Engineer: The target is Costars family protein ABRACL, and the binder is an antibody Fv, with each chain numbered sequentially.

Target sequence: MNVEHEVSLLIDEIRRLGSKNADGKTSVKFGVLFNDDQCANLFEALVGTLKAAKRKKVITFDGELLLQGVHDNVDVVLLQD

Starting heavy and light variable domains: VH: QVQLVQSGAEVKKPGSSVKVSCKASGGAIELLVISWVRQAPGQGLEWMGWIFPIFDMINYAQKFQGRVIITADESSNTAYMELNSLKSEDTAVYYCAKGKDFGVAEEHPRFLVYFNIWGQGTMVTVSS VL: DIVLTQTPLSLPVSLGDQASISCRSSQSLVYNDGNNALHWYLQKPGQSPKLLIYKASNRYSGVPDRFSGSGSGTDFTLKISRVEAEDLGVYFCSQTLGANAITFGAGTKLELK

Modelled complex:
Amino acid sequence: MNVEHEVSLLIDEIRRLGSKNADGKTSVKFGVLFNDDQCANLFEALVGTLKAAKRKKVITFDGELLLQGVHDNVDVVLLQD
Amino acid sequence: QVQLVQSGAEVKKPGSSVKVSCKASGGAIELLVISWVRQAPGQGLEWMGWIFPIFDMINYAQKFQGRVIITADESSNTAYMELNSLKSEDTAVYYCAKGKDFGVAEEHPRFLVYFNIWGQGTMVTVSS
Amino acid sequence: DIVLTQTPLSLPVSLGDQASISCRSSQSLVYNDGNNALHWYLQKPGQSPKLLIYKASNRYSGVPDRFSGSGSGTDFTLKISRVEAEDLGVYFCSQTLGANAITFGAGTKLELK
């Protein structure tokens, strides 16, 4: 619907697919999100939603670029519960 | 689910320009990859370019480089394709289409994109 | 540019026939993740193209199971197990491996005998 709504859906999916890291924050691999059937149905362009969420400081991930098959092991970390 | 609704048919003279709009609903345009594809009467499909606004990325097919301008306006949730210096062979139906399964590389975008949602098409007729 | 060659260009059928459409690429379409960047669309008369098959073999949502895609690398096939009237139209393959040079096959017109 809008960017705020897309980001809220992303938070729910990170919580569903992720687990707590050493810092106590929920984390999930980019490849897990990208390959998940529910995420594929929810997000028309997952990488765009991830970028928007990072700009809003809702999530973080290292680097500027996320490519399927290359960055599958990059952690996407939820910054707030 | 995203829907794409395009502006109406246009009749243009050679040498002029046309600007076709593609309004998105059910999704934010800045998060989408929007391609433009045209089809001359009785012919096949020809990709013109795409835009991915959140990354400030635009790519044009070599054939259209210098004549096509693709933009997106986040406030109106609308993408645009402008084709300049029109000729009779530019007579075609122009489609916008949304891509899926997109990846981005900084230097050379490499992405696996298929067009899962298409606009209804806009007929542009170029005649004197 | 990656050239896609479809055969046949015209495929006359009777309803209920099996149909098979070939798409051959001038170079391998295998992407870094192992998927093939080859997709199939149907354009019915007077309509926009509609996605049928993505990544060579995956049926898009709402597409009947009589449609199947197969192949890898350079040789790809779309099959329709039992042609119905709503399947008539022009089928296009498309490749998206070349980031700045997306291309389509010339199309295969599925039509009644």

Analyst: Both the structures and the binding changes are computed, not measured: each change reflects how a structure prediction model scores that variant's interface.

Engineer: The first candidate carries heavy Glu30Tyr + Phe102Asn + Ala105Lys. How are these mutations predicted to change binding?

Analyst: In the parent, Glu30 in CDR-H1 rests against target Val3. In CDR-H3, Phe102 grazes target Val47, and Ala105 grazes target Leu65 and Leu67. The candidate is predicted to erode binding, so the parent stays. The model places none of the new side chains reliably. Asn102 gives up aromatic surface, which may contribute, but the three changes can't be separated.

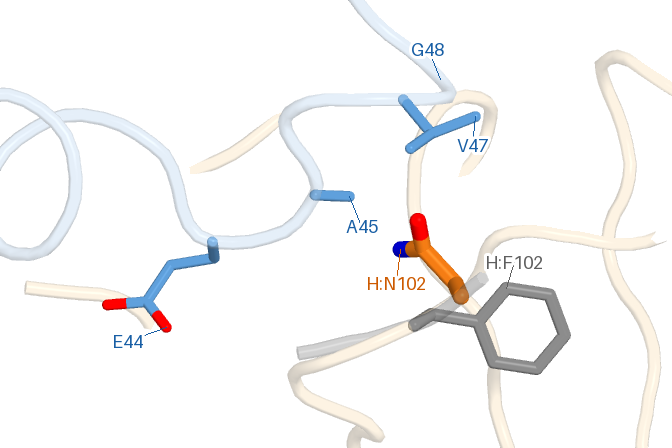
Heavy Phe102Asn near target Glu44, Ala45, Val47 and Gly48, with the old side chain gray, the new one orange and target residues blue. Here and below, any dashes link polar atoms that lie close in one sampled model; the text goes by what most predictions agree on, which may be fewer bonds.

Engineer: With the same parent, how do heavy Leu31Asp + Leu32Ile + Phe52Tyr affect the predicted favourability of binding?

Analyst: Leu31 in CDR-H1 covers target Val3, Glu6, Gly48 and Thr49. Its neighbour Leu32 lies on target Glu44, and Phe52 in CDR-H2 sits on target Gly48. Predicted favourability goes down sharply, and the parent is kept. No new side chain has a dependable position. One plausible factor is Asp31, which puts a negative charge where a greasy residue sat near target Glu6, though its companions may share the blame.

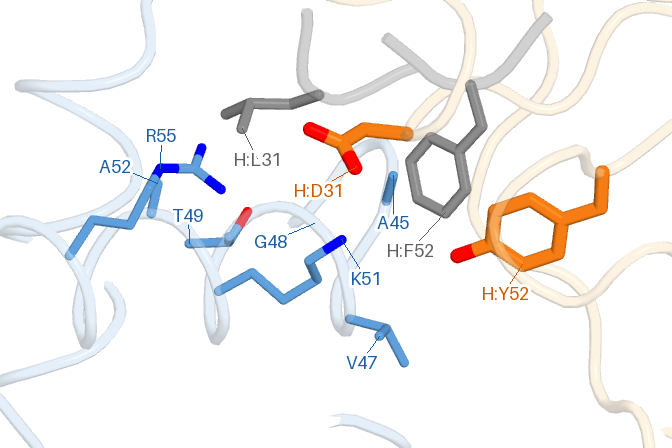
Heavy Leu31Asp and Phe52Tyr near target Ala45, Val47, Gly48, Thr49, Lys51, Ala52 and Arg55.

Engineer: Next is a single mutation in CDR-H3, heavy Lys100Met. What's the predicted binding outcome?

Analyst: The Lys100 side chain hydrogen-bonds to the backbone of target Ala40 and Phe43 and lies along target Glu44. The predicted outcome is a reduction, and the parent remains. Met100 has no trustworthy placement. It is a long side chain too, but it has neither the positive charge nor the hydrogen-bonding ability of lysine, which probably matters beside an acidic residue.

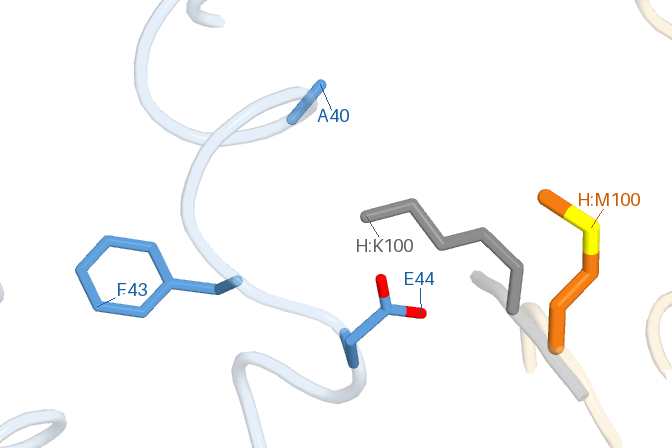
Heavy Lys100Met near target Ala40, Phe43 and Glu44.

Engineer: Is heavy Gly27Asp + Glu30Leu + Asn116Asp predicted to bind better or worse than the parent?

Analyst: Gly27 in CDR-H1 only brushes target Met1, Glu30 rests on target Val3, and Asn116 in CDR-H3 hydrogen-bonds with target Glu44. The candidate is predicted to bind worse than the parent, which is retained. The model is unsure of all three replacements. Asp116 would bring a negative charge towards Glu44, a likely handicap, but nothing here isolates it.

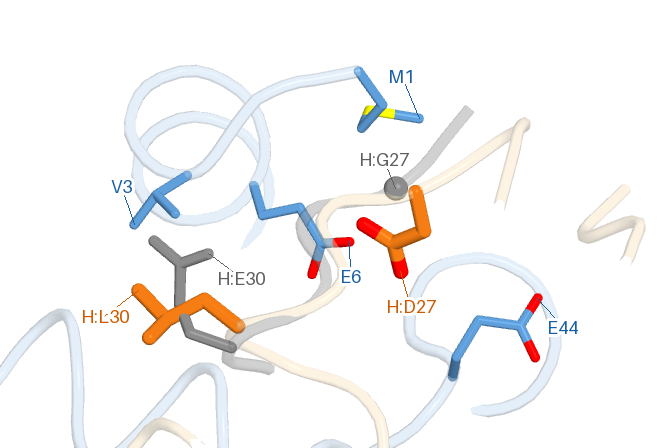
Heavy Gly27Asp and Glu30Leu near target Met1, Val3, Glu6 and Glu44.

Engineer: Now CDR-H2 and CDR-H3 together: heavy Ile54Val + Phe55Leu + Gly103Arg. How is predicted binding changed?

Analyst: Ile54 packs against target Lys51, Ala52 and Arg55, and its backbone hydrogen-bonds to Arg55. Phe55 covers target Val47 and Lys51, while Gly103 skims target Leu66 and Leu67. The candidate is predicted to strengthen binding and becomes the parent. Val54 now meets Gly48 and Lys51, Leu55 meets Lys51 and Leu65, and Arg103 reaches Phe34. Lys100 also gains a hydrogen bond to the Asn41 backbone, but Asn116 loses its bond with Glu44. These mixed contacts don't show which mutation helps.

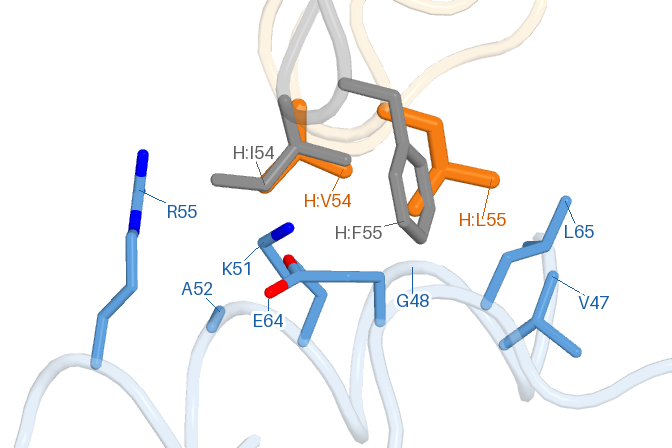
Heavy Ile54Val and Phe55Leu near target Val47, Gly48, Lys51, Ala52, Arg55, Glu64 and Leu65.

Engineer: On that new parent, what does heavy Leu31Ser do to the predicted favourability of binding?

Analyst: Leu31 now packs on target Val3 and Glu6. Predicted favourability drops a long way, and the parent holds. Ser31 can't be placed with confidence. Serine is smaller and more polar, so the likely cost is lost hydrophobic cover over Val3.

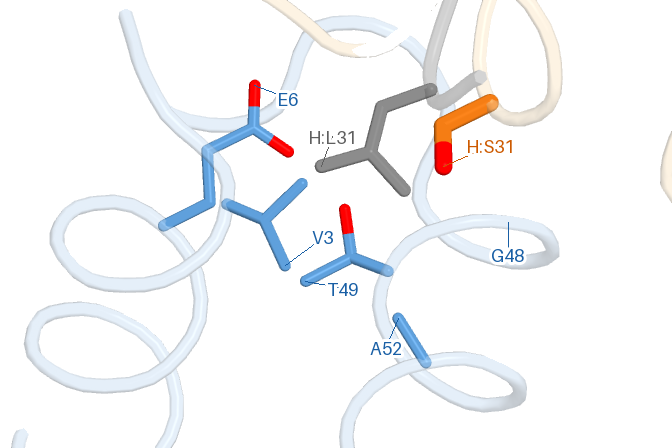
Heavy Leu31Ser near target Val3, Glu6, Gly48, Thr49 and Ala52.

Engineer: And heavy Lys100Leu, what is its predicted binding outcome?

Analyst: Here the Lys100 side chain hydrogen-bonds to the backbone of target Asn41 and Phe43. The prediction is a large reduction, so the parent is unchanged. Leu100 has no settled position. Like methionine, leucine can't supply the charge or the hydrogen bonds, the probable reason for the loss.

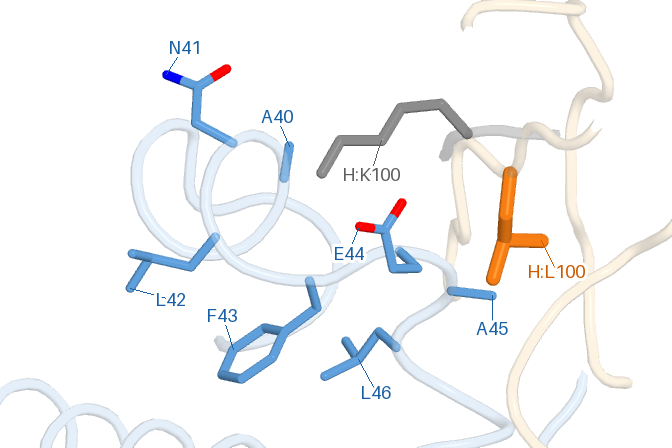
Heavy Lys100Leu, laid onto the parent's pose, near target Ala40, Asn41, Leu42, Phe43, Glu44, Ala45 and Leu46.

Engineer: One position along, is heavy Asp101Leu predicted to bind better or worse than the parent?

Analyst: Asp101 pairs with target Glu44, backbone to backbone. The candidate is predicted to bind better, and it becomes the parent. Leu101 keeps that pairing and adds packing on target Ala45. Elsewhere, Val104 reaches Val47, Pro109 reaches Leu65 and Asn116 regains its hydrogen bond with Glu44, while Arg103 leaves Phe34. Swapping a negative charge near Glu44 for a hydrophobic side chain probably helps.

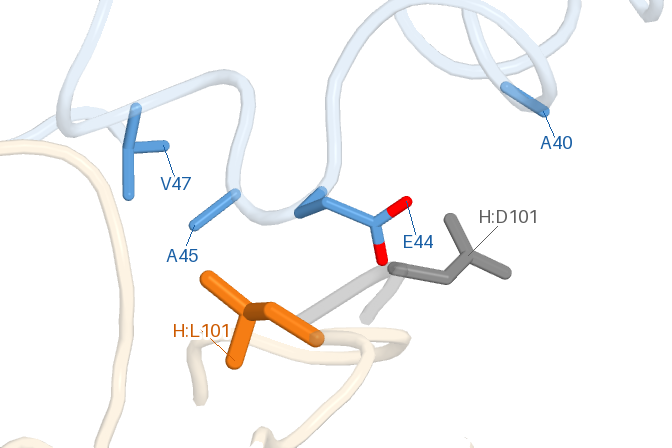
Heavy Asp101Leu near target Ala40, Glu44, Ala45 and Val47.

Engineer: With Leu101 in place, how is heavy Asn116Asp alone predicted to change binding?

Analyst: Asn116 is hydrogen-bonded with target Glu44. The mutation is predicted to weaken binding, and the parent stands. Asp116 sits close to Glu44 without that bond, so repulsion between like charges is the likely cause.

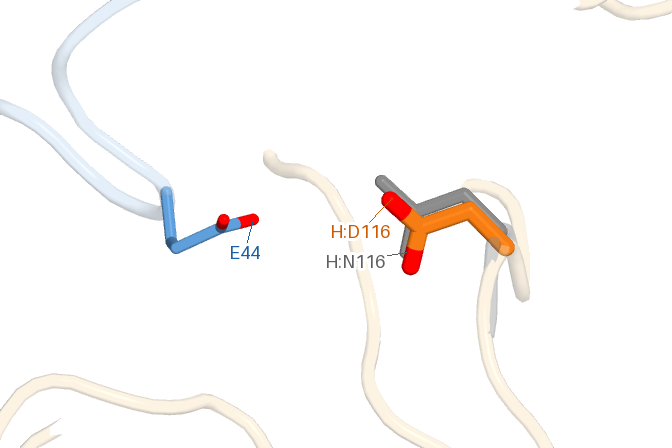
Heavy Asn116Asp near target Glu44.

Engineer: How is predicted favourability affected by heavy Lys98Arg + Phe102Glu + Pro109Phe, all in CDR-H3?

Analyst: Lys98 forms a salt bridge with target Glu44, Phe102 just touches target Gln68, and Pro109 packs on target Leu65. Predicted favourability falls heavily, and the parent is kept. None of the three new side chains is placed convincingly. Arginine preserves the positive charge at 98, so charge loss there isn't the explanation, but the trio doesn't reveal which mutation does the damage.

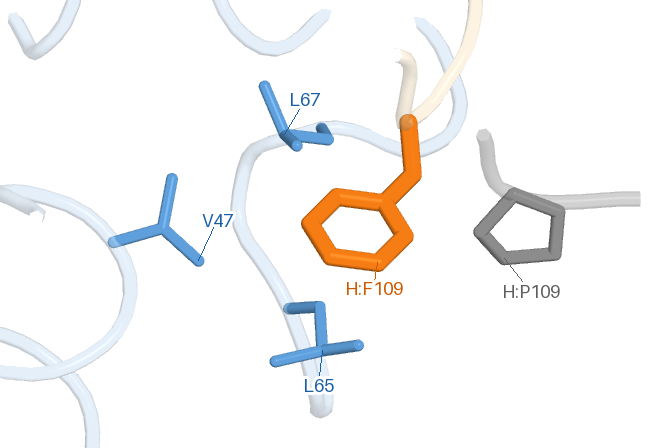
Heavy Pro109Phe near target Val47, Leu65 and Leu67.

Engineer: What's the predicted outcome of heavy Arg103Gly, which restores the starting residue?

Analyst: The Arg103 side chain hydrogen-bonds to the backbone of target Gln68 and packs against that residue. Even so, the predicted outcome is an improvement, and this candidate becomes the parent. Gly103 merely grazes Phe34 and Gln68, but light Tyr31 and light Asp33 now hydrogen-bond with Gln68, and Tyr31 packs there too. Removing the bulky arginine may give the light chain room.

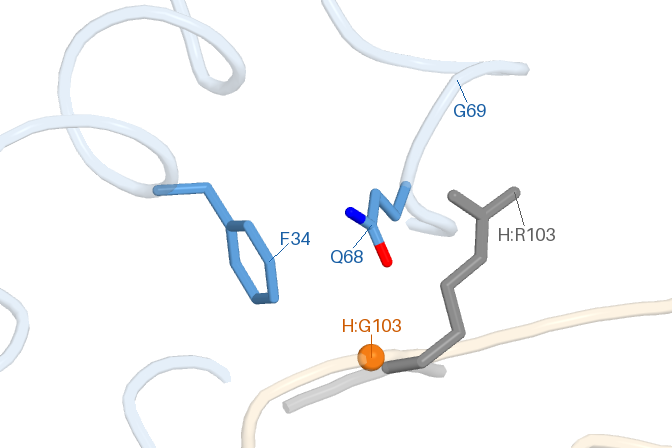
Heavy Arg103Gly near target Phe34, Gln68 and Gly69.

Engineer: From there, is heavy Leu31Ile + Gly99Ser + Asn116Ser predicted to do better or worse?

Analyst: Leu31 packs on target Val3 and Glu6, Gly99 lightly touches target Glu44, and Asn116 hydrogen-bonds with Glu44. The candidate is predicted to do worse than the parent, which remains. Ile31 keeps Glu6 but loses Val3, Ser99 still only touches Glu44, and Ser116 loses the hydrogen bond. Light Tyr31 also lets go of Gln68. Those losses fit the result, though they can't be assigned to one mutation.

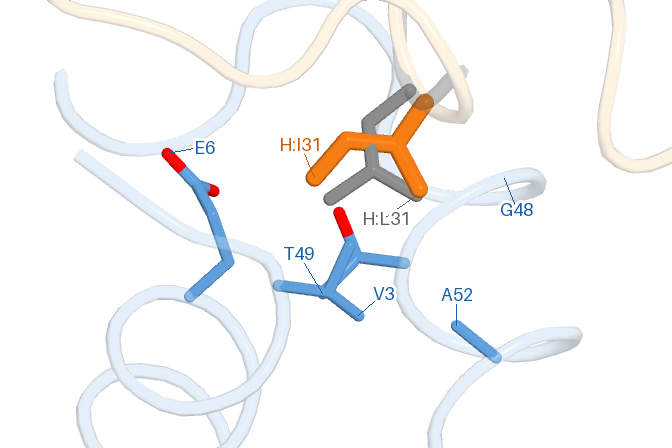
Heavy Leu31Ile near target Val3, Glu6, Gly48, Thr49 and Ala52.

Engineer: Is heavy Val54Ile, tried alone, predicted to change binding?

Analyst: Val54 packs on target Gly48, Lys51 and Ala52, and its backbone hydrogen-bonds to Arg55. Binding is predicted to stay about as it is, so the parent isn't replaced. Ile54 packs on Gly48, Lys51 and Arg55 but loses the backbone bond, while the Lys100 side chain gains a hydrogen bond to the Asn41 backbone. Both residues are hydrophobic and similar in size, which probably explains the small effect.

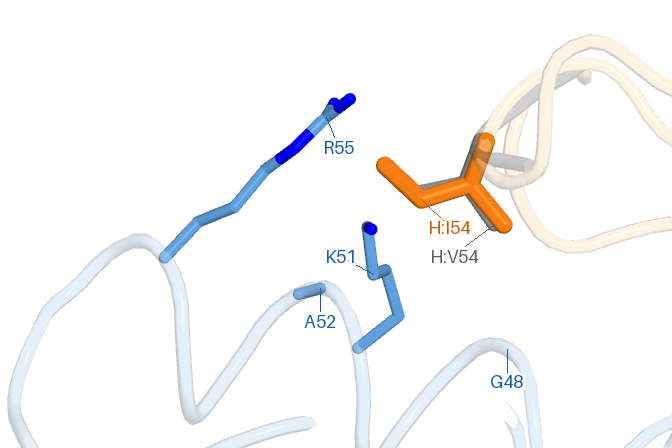
Heavy Val54Ile near target Gly48, Lys51, Ala52 and Arg55.

Engineer: How does heavy Phe111Met in CDR-H3 affect predicted favourability?

Analyst: Phe111 packs on target Leu65. Predicted favourability goes down, and the parent stays. Met111 finds no lasting contact, and Val104 loses Phe34. Leu55 does move onto Leu65, but apparently not enough to compensate. The loss of a broad aromatic ring is the likely reason.

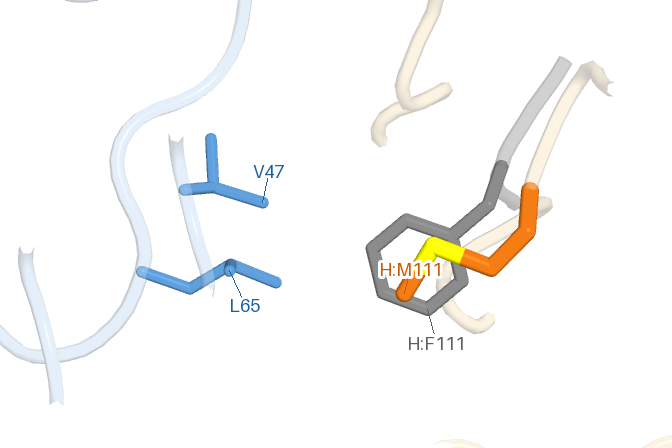
Heavy Phe111Met near target Val47 and Leu65.

Engineer: What's the predicted outcome of heavy Val54Ile + Leu55Phe + Glu106Pro?

Analyst: Val54 again packs on target Gly48, Lys51 and Ala52, with its backbone bonded to Arg55; Leu55 packs on target Lys51, and Glu106 hardly meets target Leu67. The predicted outcome is an improvement, and the candidate becomes the parent. Ile54 covers Gly48, Lys51, Ala52 and Arg55; Phe55 spreads over Val47, Gly48, Lys51 and Leu65; Pro106 packs on Val70. Added hydrophobic contact is a reasonable explanation. Val54Ile alone was neutral, so the gain probably needs Phe55, Pro106 or the combination.

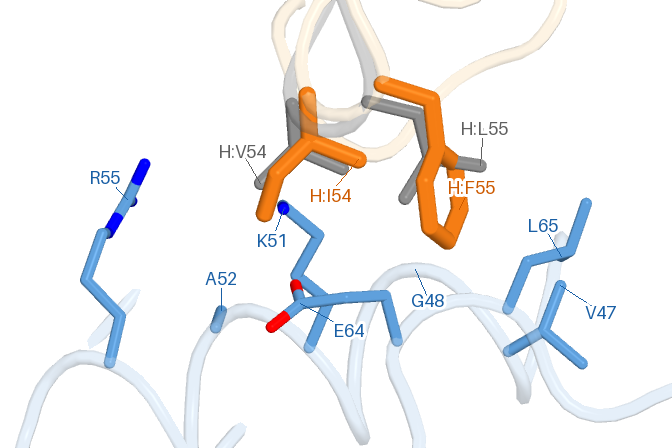
Heavy Val54Ile and Leu55Phe near target Val47, Gly48, Lys51, Ala52, Arg55, Glu64 and Leu65.

Engineer: On this parent, is heavy Lys100Thr predicted to bind better or worse?

Analyst: The Lys100 side chain hydrogen-bonds to the backbone of target Ala40, Asn41 and Phe43 and packs on target Glu44. The candidate is predicted to bind far worse, and the parent is retained. Thr100 holds no stable contact, and the whole pose shifts: Leu32 leaves Glu44 and Phe52 leaves Ala45. Threonine is polar but short and uncharged, so it probably can't replace lysine.

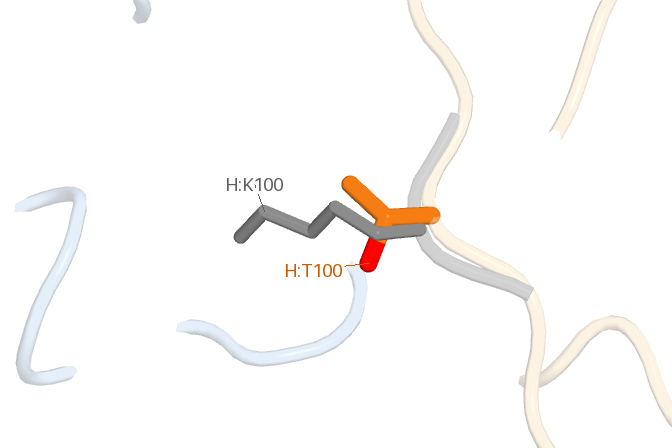
Heavy Lys100Thr, with the old binder laid onto the new pose and no target residue close enough to be drawn.

Engineer: How are heavy Phe115Met + Asn116Asp + light Asp33Glu predicted to change binding?

Analyst: Phe115 has no steady contact with the target, Asn116 hydrogen-bonds with target Glu44, and light Asp33 does so with target Gln68. Binding is predicted to stay roughly level, so the parent remains. Met115 also makes no steady contact, Asp116 sits near the like-charged Glu44, and light Glu33 loses Gln68. The contacts don't explain why these apparent losses cost so little.

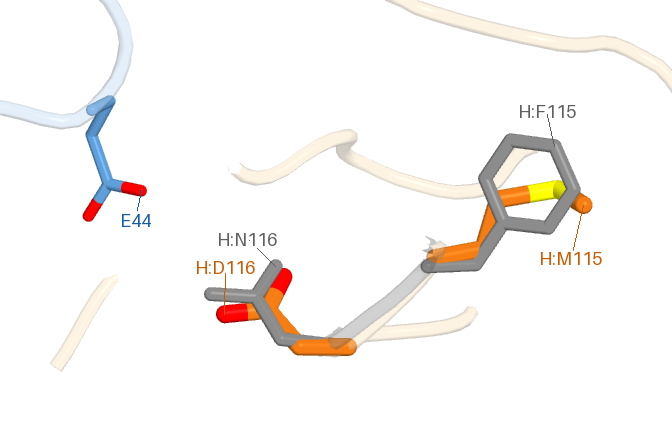
Heavy Asn116Asp and Phe115Met near target Glu44.

Engineer: How does heavy Phe102Glu, by itself, affect predicted favourability?

Analyst: Phe102 only skims target Phe34 and Gln68. Predicted favourability nonetheless falls steeply, and the parent is kept. Glu102 makes no durable contact, Lys100 loses its bond to the Asn41 backbone, and Val104 loses Phe34 and its backbone hydrogen bond to Gln68. Replacing an aromatic residue with a charged one probably disturbs more than its own slight contacts.

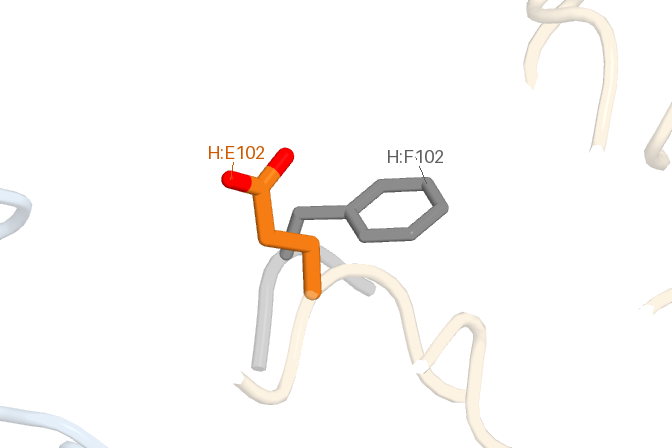
Heavy Phe102Glu, with no target residue close enough to be drawn.

Engineer: Which design is the overall best by these predictions, and how does it differ from the start?

Analyst: It is the candidate with Ile54, Phe55 and Pro106. Since positions 54, 55 and 103 are back to their starting residues, only heavy Asp101Leu and Glu106Pro separate it from the start. Its predicted binding is far better.

Final heavy and light variable domains: VH: QVQLVQSGAEVKKPGSSVKVSCKASGGAIELLVISWVRQAPGQGLEWMGWIFPIFDMINYAQKFQGRVIITADESSNTAYMELNSLKSEDTAVYYCAKGKLFGVAPEHPRFLVYFNIWGQGTMVTVSS VL: DIVLTQTPLSLPVSLGDQASISCRSSQSLVYNDGNNALHWYLQKPGQSPKLLIYKASNRYSGVPDRFSGSGSGTDFTLKISRVEAEDLGVYFCSQTLGANAITFGAGTKLELK

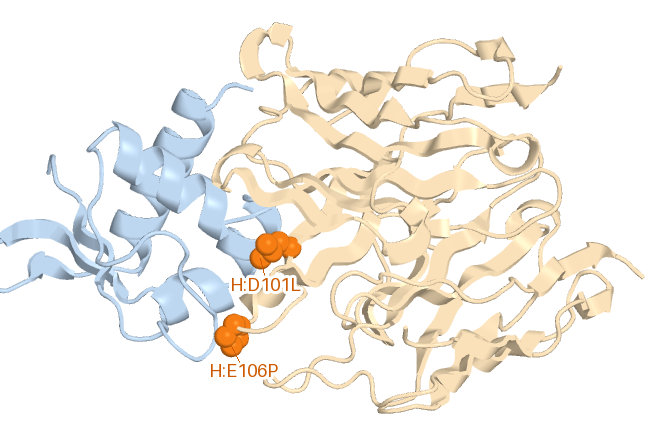
The whole final complex, with the target pale blue, the binder pale orange and the side chains that differ from the start as orange spheres.

Engineer: So what do the predictions say this target wants from a binder?

Analyst: Around target Glu44, the predictions favor positive charge. Heavy Lys100 is the clearest case: Met, Leu and Thr each lose on their own. Lys98 forms a salt bridge there, though its only replacement came in a group. Leu101 beats Asp beside the same residue. Asn116 suits Glu44 better than Asp in the direct test, but a mixed candidate carrying Asp116 came out level, so that lesson is softer.

Over target Val3 and Glu6, the predictions favor a hydrophobic side chain at position 31, with Leu preferred. Ser fails alone, while Asp and Ile appear only in losing groups. Phe111 suits target Leu65 better than Met. Position 54 accepts Val or Ile, and Phe55 offers broad cover from Val47 to Leu65, though its own share of the gain is unproven. So is that of Pro106 on Val70.

Avoid Glu at 102, even though Phe102 touches the target only lightly. At 103, Gly is favored over Arg once Leu101 is present, although Arg arrived earlier in an improving group. A side chain's own contacts don't always predict its effect.